# Minibinder mutants against Campylobacterales transaldolase

Target, a transaldolase from Campylobacterales (possibly one domain of it): MLEYGIKTITINPTLITKATEIIRLVDSRSNKTRAFVLPVHYEEIVNKIVKEIEYKKWVESKKMELATQQNQEENLNDIMHIGIDSINDYLKDS

Starting minibinder, 65 residues: QPSSPSVTVVVIIIDDDDDDDERTIIVAIARRDKNGRVTARMYSDGPPSPDDIRLFLLFISIFAQ

Backbone model:
């Protein structure tokens, strides 16, 4: 796995566009990871992550829809809370 | 690869802001078609911060060059 600062890829974008392995982008001041760049042959992993994100967005949308339409239905909060916790646990522990 | 090679690059942005213990995962998928047109989609499990949006736009800018 390669590692570059964000400024480095701004100066030399071919590091991204022609990458053949995963690149970790770091903020060089904080040394914090800001992003990973994945070549297209990692599509299977990417699709799994996208599906988990879309599921979480669906749960959030359902929560907002029900709260807006029903005005203070107590039982709905319990259902949404359970779903959100499951997604958050998956994303944090991976 | 003769018929219409597309170049696809995936960026997974990790927003690890210490303020709330919640981590936002953002997946940016950029594609360049055979005509050189760049398209990108963003998938996020929470609201992206302004810095996340700037990084996404930087990625598109890099990929468009």
């Amino acid at each position: 796995m390669l590692e570059y600062g964000i400024k480095t890829i701004t100066i030399n974008p071919t590091l991204i566009t022609k990458a053949t392995e995963i690149i970790r982008l770091v903020d060089s001041r904080s040394n914090k990871t800001r992003a990973f760049v994945l070549p297209v042959h990692y599509e299977e992993i990417v699709n799994k992550i996208v599906k988990e994100i879309e599921y979480k967005k669906w749960v959030e949308s359902k929560k907002m829809e029900l709260a807006t339409q029903q005005n203070q239905e107590e039982n709905l909060n319990d259902i949404m809370h359970i779903g959100i916790d499951s997604i958050n646990d998956y994303l944090k522990d991976s | 690869q003769p018929s219409s090679p597309s170049v696809t690059v995936v960026v997974i942005i990790i927003d690890d802001d210490d303020d709330d213990d919640e981590r936002t995962i953002i997946v940016a998928i950029a594609r360049r078609d055979k005509n050189g047109r760049v398209t990108a989609r963003m998938y996020s499990d929470g609201p992206p911060s302004p810095d996340d949006i700037r990084l996404f736009l930087l990625f598109i800018s890099i990929f468009a060059q």

The binder's first strand pairs with a target strand, with binder Val10, Ile12 and Ile14 making backbone hydrogen bonds to target Leu38, Phe36 and Arg34. Its second and third strands lie against the target helix bearing Val50 and Ile53, while its helix meets target Ile6, Ile9 and Pro13. All structures and mutation effects described here are computed rather than measured. Each mutant is made from the incumbent, the best design so far, and compared with it.

Mutant 1, p.Ile14Val. In the first strand, binder Ile14 hydrogen-bonds to target Arg34 and rests on target Phe36. Predicted binding is unchanged, and the starting design remains the incumbent. Valine keeps the backbone pairing but loses Phe36 and one hydrogen bond to Arg34, suggesting that those two contacts are dispensable.

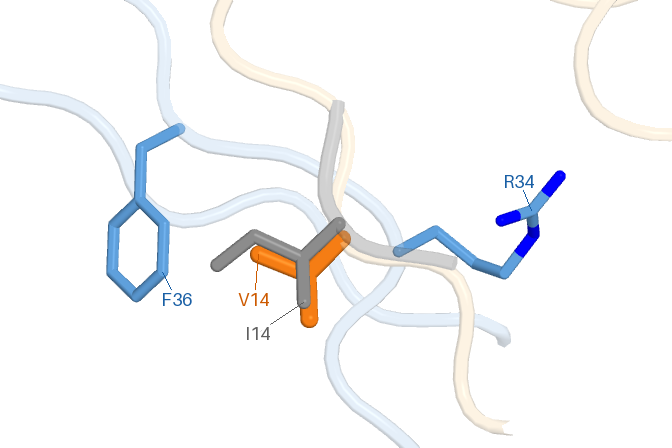
Close-up of p.Ile14Val with target Arg34 and Phe36, showing the old side chain in gray, the new one in orange and target residues in blue. Dashes in these pictures mark polar contacts in a single prediction; the text follows the consensus of the predictions, so the two can differ.

Mutant 2, p.Asp51Arg. Binder Asp51, in the helix, only grazes target Arg34. The predicted effect is neutral, so the mutation is dropped. Arginine adds a hydrogen bond to Arg34 involving the backbone, but any gain may be offset by bringing two positive charges together.

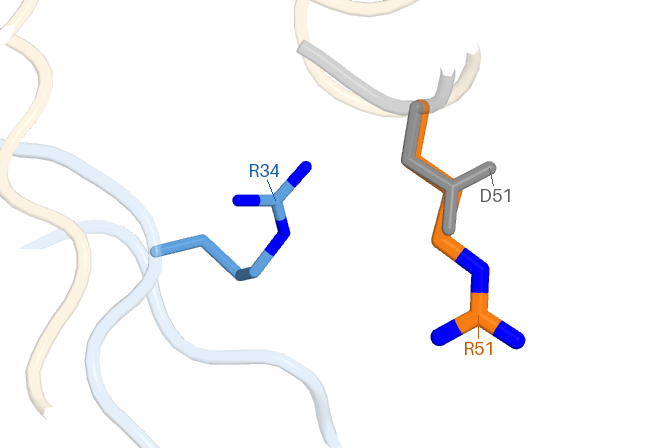
Close-up of p.Asp51Arg with target Arg34.

Mutant 3, p.Val10Trp. Binder Val10 pairs with target Leu38 through the backbone and touches target Val46. The calculation finds little difference, and the incumbent stays. Tryptophan preserves both contacts and also reaches target Pro39, Val40 and Glu43. There is evidently room for a ring, though the wider contact brings no predicted gain here.

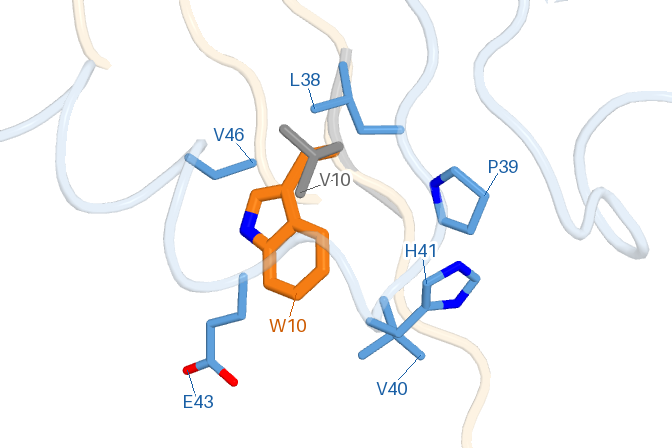
Close-up of p.Val10Trp with target Leu38, Pro39, Val40, His41, Glu43 and Val46.

Mutant 4, p.Asp52Phe. From the helix, binder Asp52 forms a salt bridge with target Arg34. Predicted binding is reduced, and the mutation is discarded. Phenylalanine finds no lasting contact with the target, so the likely cause is the loss of a charge pair with nothing to replace it.

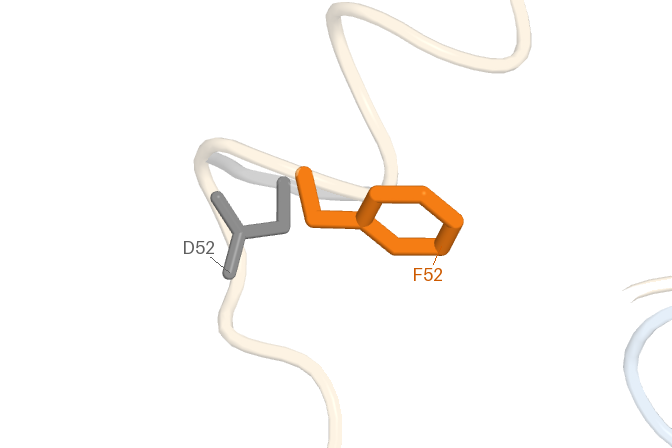
Close-up of p.Asp52Phe, with the old binder overlaid on the new pose and no target residue near enough to draw.

Mutant 5, p.Ile29Met. Binder Ile29, in the second strand, brushes target Val46 and Val50. Predicted binding is unchanged, as is the incumbent. The flexible methionine settles against Val46 while binder Val27 loses target Ile53, so one hydrophobic contact may simply be traded for another.

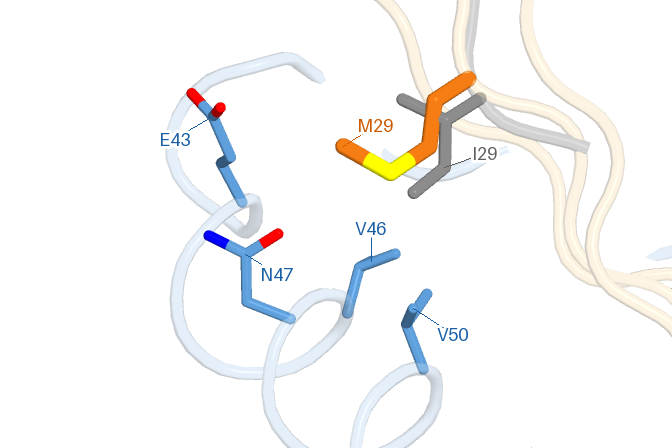
Close-up of p.Ile29Met with target Glu43, Val46, Asn47 and Val50, the old binder overlaid on the new pose.

Mutant 6, p.Asp45Ser. Binder Asp45 sits in a loop against target Ile53 and Lys56, with a hydrogen bond to the latter. The predicted effect is neutral, and serine is not adopted. It retains Ile53 but lets go of Lys56. Binder Arg31 gains a salt bridge to target Glu43, as it also does in the neutral mutants 1 and 2.

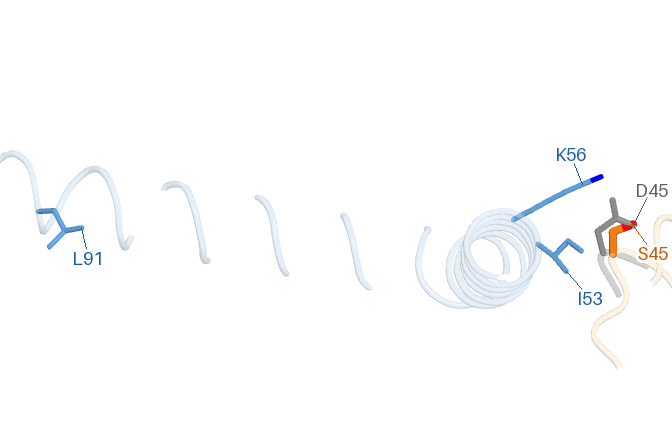
Close-up of p.Asp45Ser with target Ile53, Lys56 and Leu91.

Mutant 7, p.Asp45Glu. This lengthens the same binder acid, which touches target Ile53 and Lys56. The mutant is neither favored nor disfavored by the calculation and is set aside. Glutamate forms a salt bridge with Lys56, but both it and binder Tyr43 lose Ile53. The new charge pair may only compensate for the lost packing.

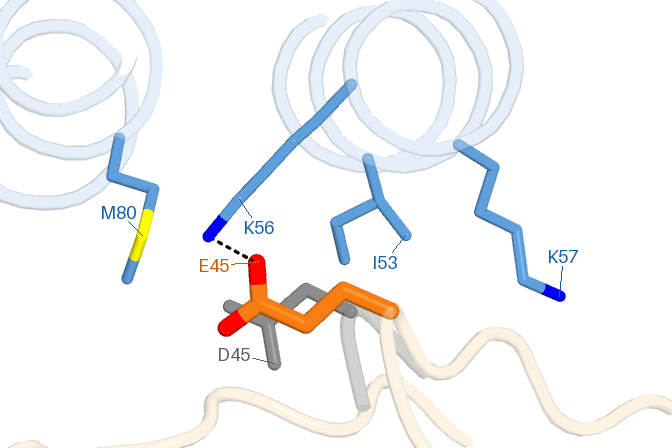
Close-up of p.Asp45Glu with target Ile53, Lys56, Lys57 and Met80, the old binder overlaid on the new pose.

Mutant 8, p.Glu22Tyr. Binder Glu22 lies in a loop without any persistent target contact. Predicted binding is unchanged, and the incumbent stands. Tyrosine finds no partner either, probably because this position is outside the interface.

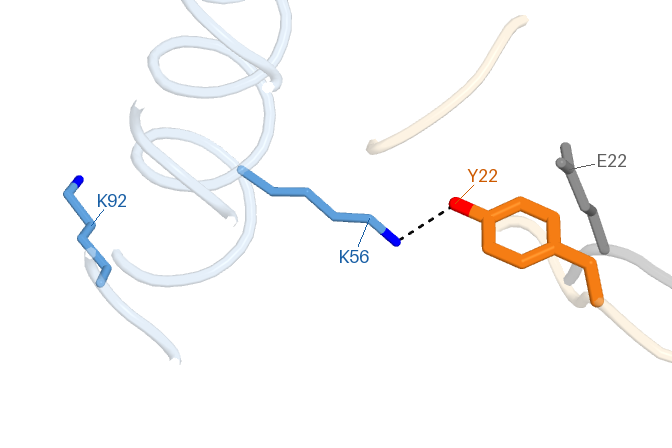
Close-up of p.Glu22Tyr with target Lys56 and Lys92.

Mutant 9, p.Tyr43Val. In the third strand, binder Tyr43 covers target Val50, Ile53 and Glu54. The predicted effect is neutral, so tyrosine stays. Valine still reaches the two hydrophobic residues, which may be all this position requires. Elsewhere, binder Arg41 gains a salt bridge to Glu54 and binder Val27 loses Ile53.

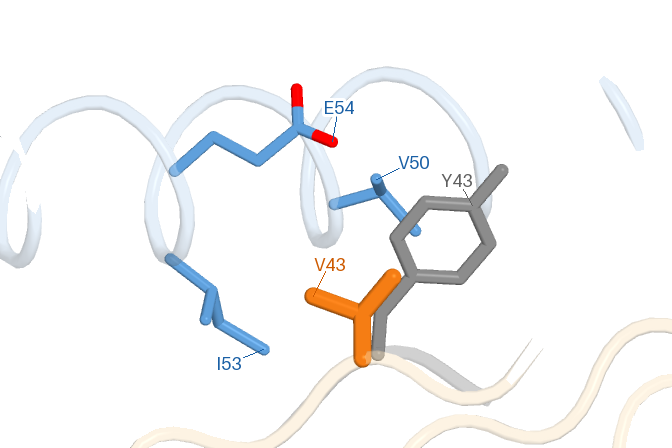
Close-up of p.Tyr43Val with target Val50, Ile53 and Glu54.

Mutant 10, p.Val11Phe. Binder Val11, in the first strand, lies against target Val37. Predicted binding holds level, and the mutation is not kept. The ring additionally reaches target Ile16, and binder Phe59 meets target Ala35. This hydrophobic patch appears to accept extra bulk without rewarding it.

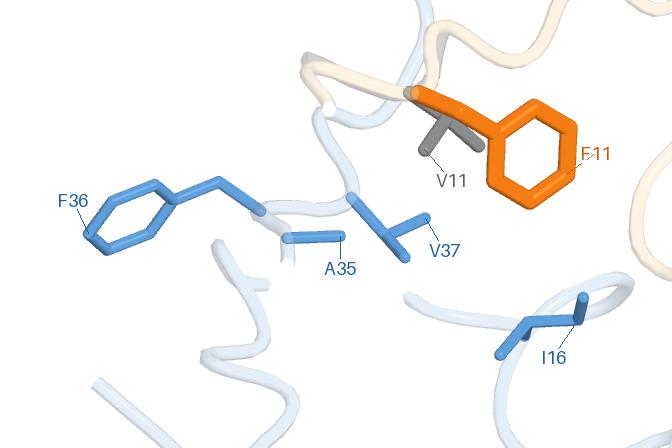
Close-up of p.Val11Phe with target Ile16, Ala35, Phe36 and Val37.

Mutant 11, p.Asp51Asn. This removes the charge from binder Asp51, which skims target Arg34. The calculation shows no preference, and the starting design is still the incumbent. Asparagine makes equally faint contact, and binder Arg31 again pairs with target Glu43. Charge at position 51 seems to matter little.

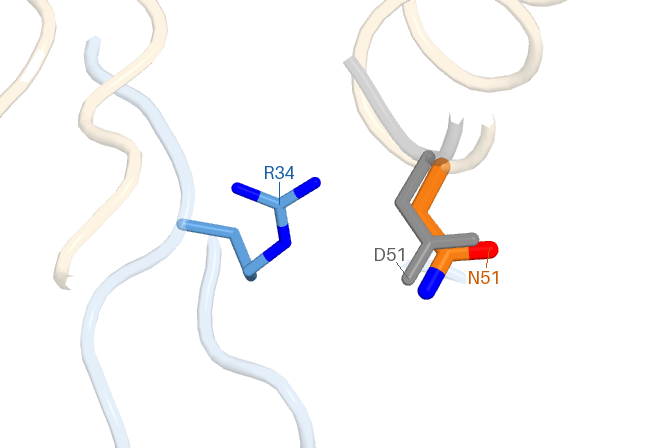
Close-up of p.Asp51Asn with target Arg34.

Mutant 12, p.Phe63Leu. Near the end of the helix, binder Phe63 has only a glancing contact with target Thr17. Predicted binding is improved, and this mutant becomes the incumbent. Leucine's own contact is just as light, but binder Val7 now meets Thr17 and binder Val9 meets target Ile16. The smaller side chain may let the first strand settle closer to that target helix.

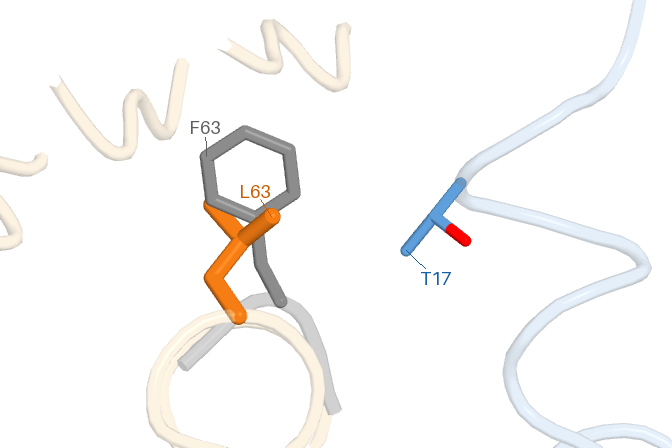
Close-up of p.Phe63Leu with target Thr17.

Mutant 13, p.Val10Phe. In the Leu63 incumbent, binder Val10 pairs with target Leu38 and contacts the side chains of Leu38 and target Val46. The predicted effect is strongly positive, and the double mutant takes over as incumbent. Phenylalanine keeps these contacts and adds target Pro39, Val40 and Glu43, while binder Ile62 gains target Ile16. The ring probably fills this largely hydrophobic corner well. Tryptophan reaches the same added residues without benefit in mutant 3, so either ring size or the presence of Leu63 may make the difference.

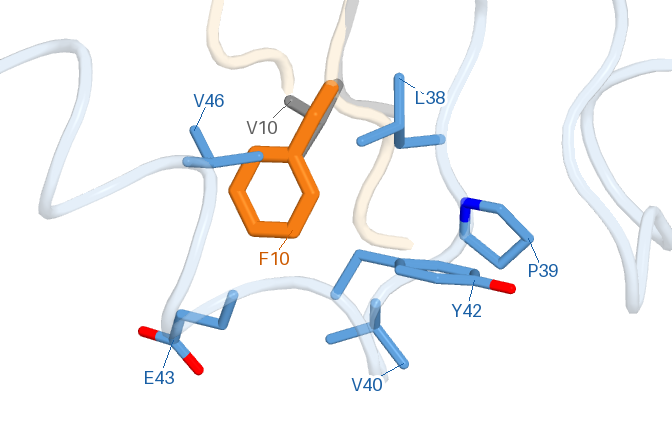
Close-up of p.Val10Phe with target Leu38, Pro39, Val40, Tyr42, Glu43 and Val46.

Mutant 14, p.Val9Ile. Binder Val9, in the first strand, leans on target Ile16. Predicted binding is unchanged, so valine is retained. Isoleucine holds the same contact, while binder Ile62 loses Ile16 and binder Val27 gains target Ile53. The extra carbon seems only to redistribute the packing.

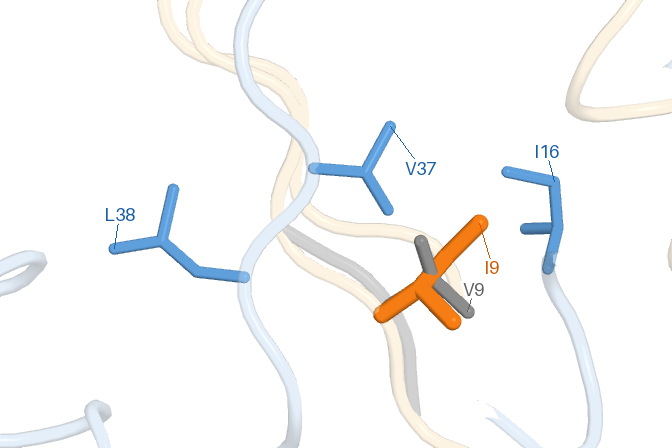
Close-up of p.Val9Ile with target Ile16, Val37 and Leu38.

Mutant 15, p.Asp51Arg. This mutation is now made in the double mutant, where binder Asp51 still just brushes target Arg34. The predicted effect is again neutral, and the incumbent stays. Arginine forms a salt bridge with target Asp27 and both touches and hydrogen-bonds to Arg34. Repulsion from Arg34, and a broken salt bridge between binder Asp18 and target Lys32, may cancel those gains.

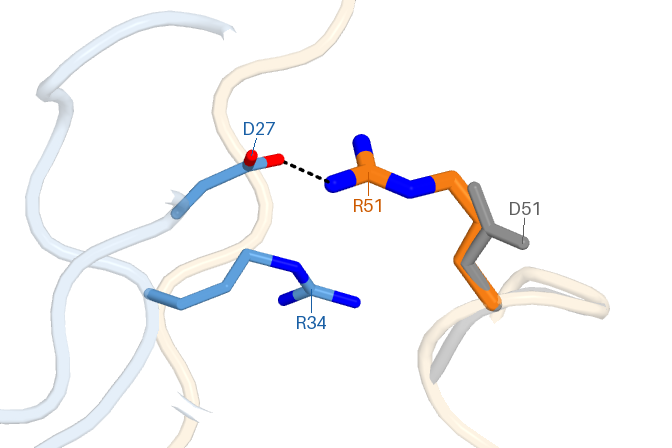
Close-up of p.Asp51Arg with target Asp27 and Arg34.

Mutant 16, p.Ser49Lys. Binder Ser49, in the loop before the helix, makes marginal contact with target Arg34. Predicted binding is unchanged, and lysine is not carried forward. It has no stable target contact, so little appears to be gained or lost.

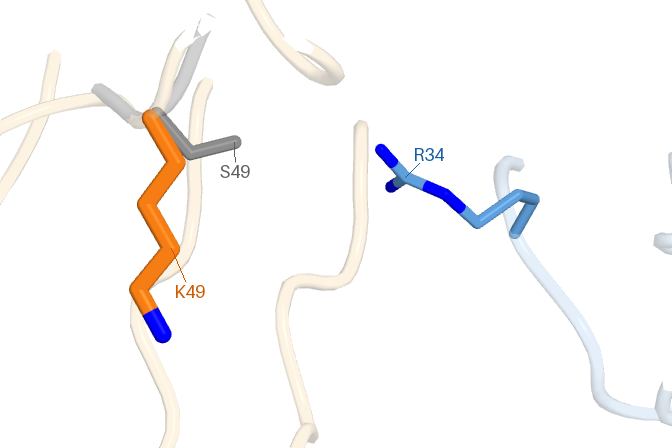
Close-up of p.Ser49Lys with target Arg34.

Mutant 17, p.Val27Tyr. In the second strand, binder Val27 nestles against target Ile49 and Val50. The mutant is disfavored by the calculation and dropped. Tyrosine keeps Ile49 but exchanges Val50 for target Ile53, which binder Asp45 no longer touches. A large ring with a polar tip probably fits this aliphatic surface less well than compact valine.

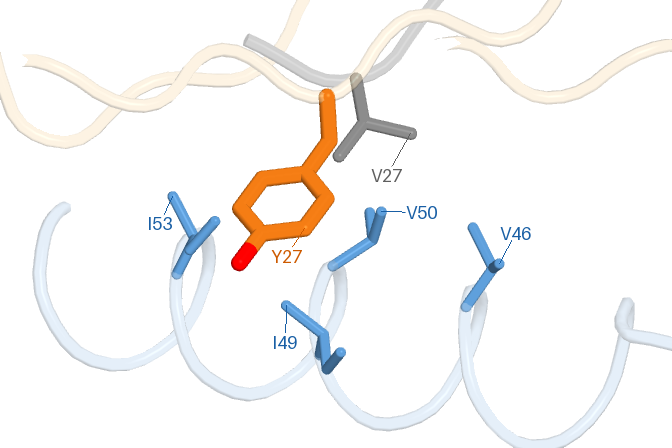
Close-up of p.Val27Tyr with target Val46, Ile49, Val50 and Ile53.

Mutant 18, p.Asp45Asn. In the incumbent, binder Asp45 touches target Ile53 and forms a salt bridge with target Lys56. The predicted effect is neutral, and aspartate stays. Asparagine gives up the bridge and scarcely reaches Ile53. Together with the serine and glutamate results, this suggests that the Lys56 interaction contributes little.

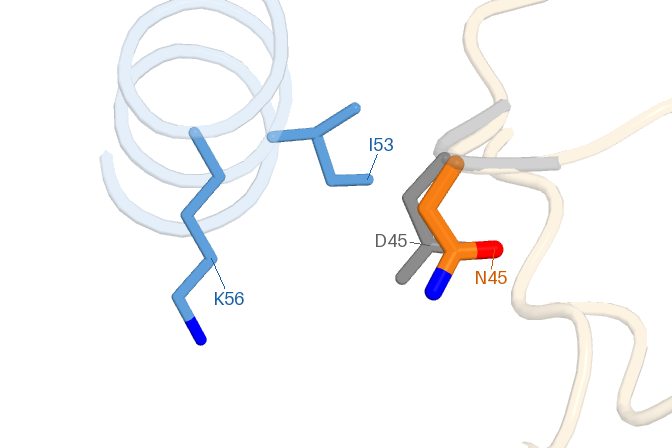
Close-up of p.Asp45Asn with target Ile53 and Lys56.

Mutant 19, p.Thr8Leu. Binder Thr8, early in the first strand, sits against target Val40. The predicted effect is negative, so threonine is kept. Leucine still touches Val40, but binder Ile62 loses target Ile16. The local contacts do not explain the result, though replacing a beta-branched residue well suited to strands may shift the packing.

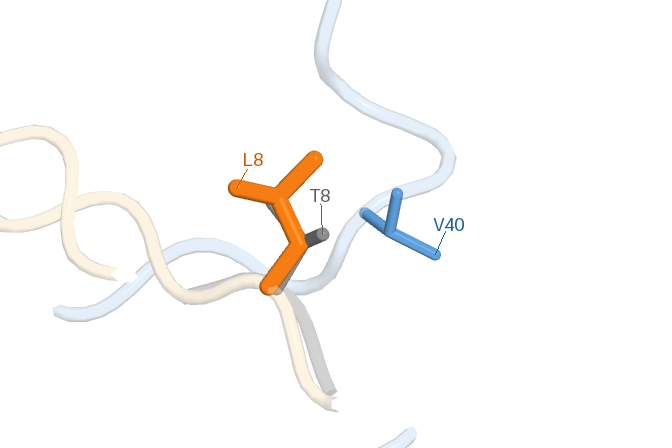
Close-up of p.Thr8Leu with target Val40.

The best design overall is p.Val10Phe+p.Phe63Leu, which has a confidently modelled interface and much better predicted binding than the start.

Final sequence: QPSSPSVTVFVIIIDDDDDDDERTIIVAIARRDKNGRVTARMYSDGPPSPDDIRLFLLFISILAQ

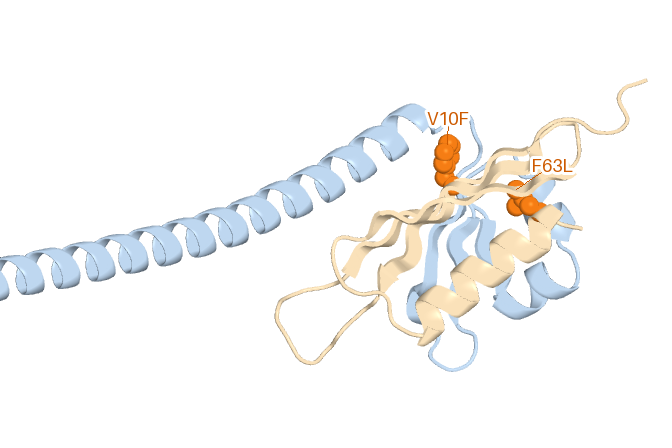
The final complex, with the target in pale blue, the binder in pale orange and the side chains that differ from the start as orange spheres.

Against this target, the predictions favor a paired strand flanked by well-fitted hydrophobic side chains. Binder positions 10, 12 and 14 supply backbone hydrogen bonds to target Leu38, Phe36 and Arg34. Phenylalanine at binder position 10 gives the largest predicted gain, covering target Leu38, Pro39, Val40, Glu43 and Val46. Leucine is preferred to phenylalanine at binder position 63, with binder Val7, Val9, Phe59 and Ile62 gathered around target Ile16 and Thr17. Compact valine suits binder position 27, against target Ile49 and Val50, while either tyrosine or valine serves at 43.

Among the charge pairs probed, binder Asp52 with target Arg34 is the one the predictions favor keeping. They disfavor phenylalanine there, tyrosine at binder position 27 and leucine in place of binder Thr8. Binder positions 22, 45, 49 and 51 tolerate every replacement tried, but neither extra salt bridges nor extra bulk at these sites improve predicted binding.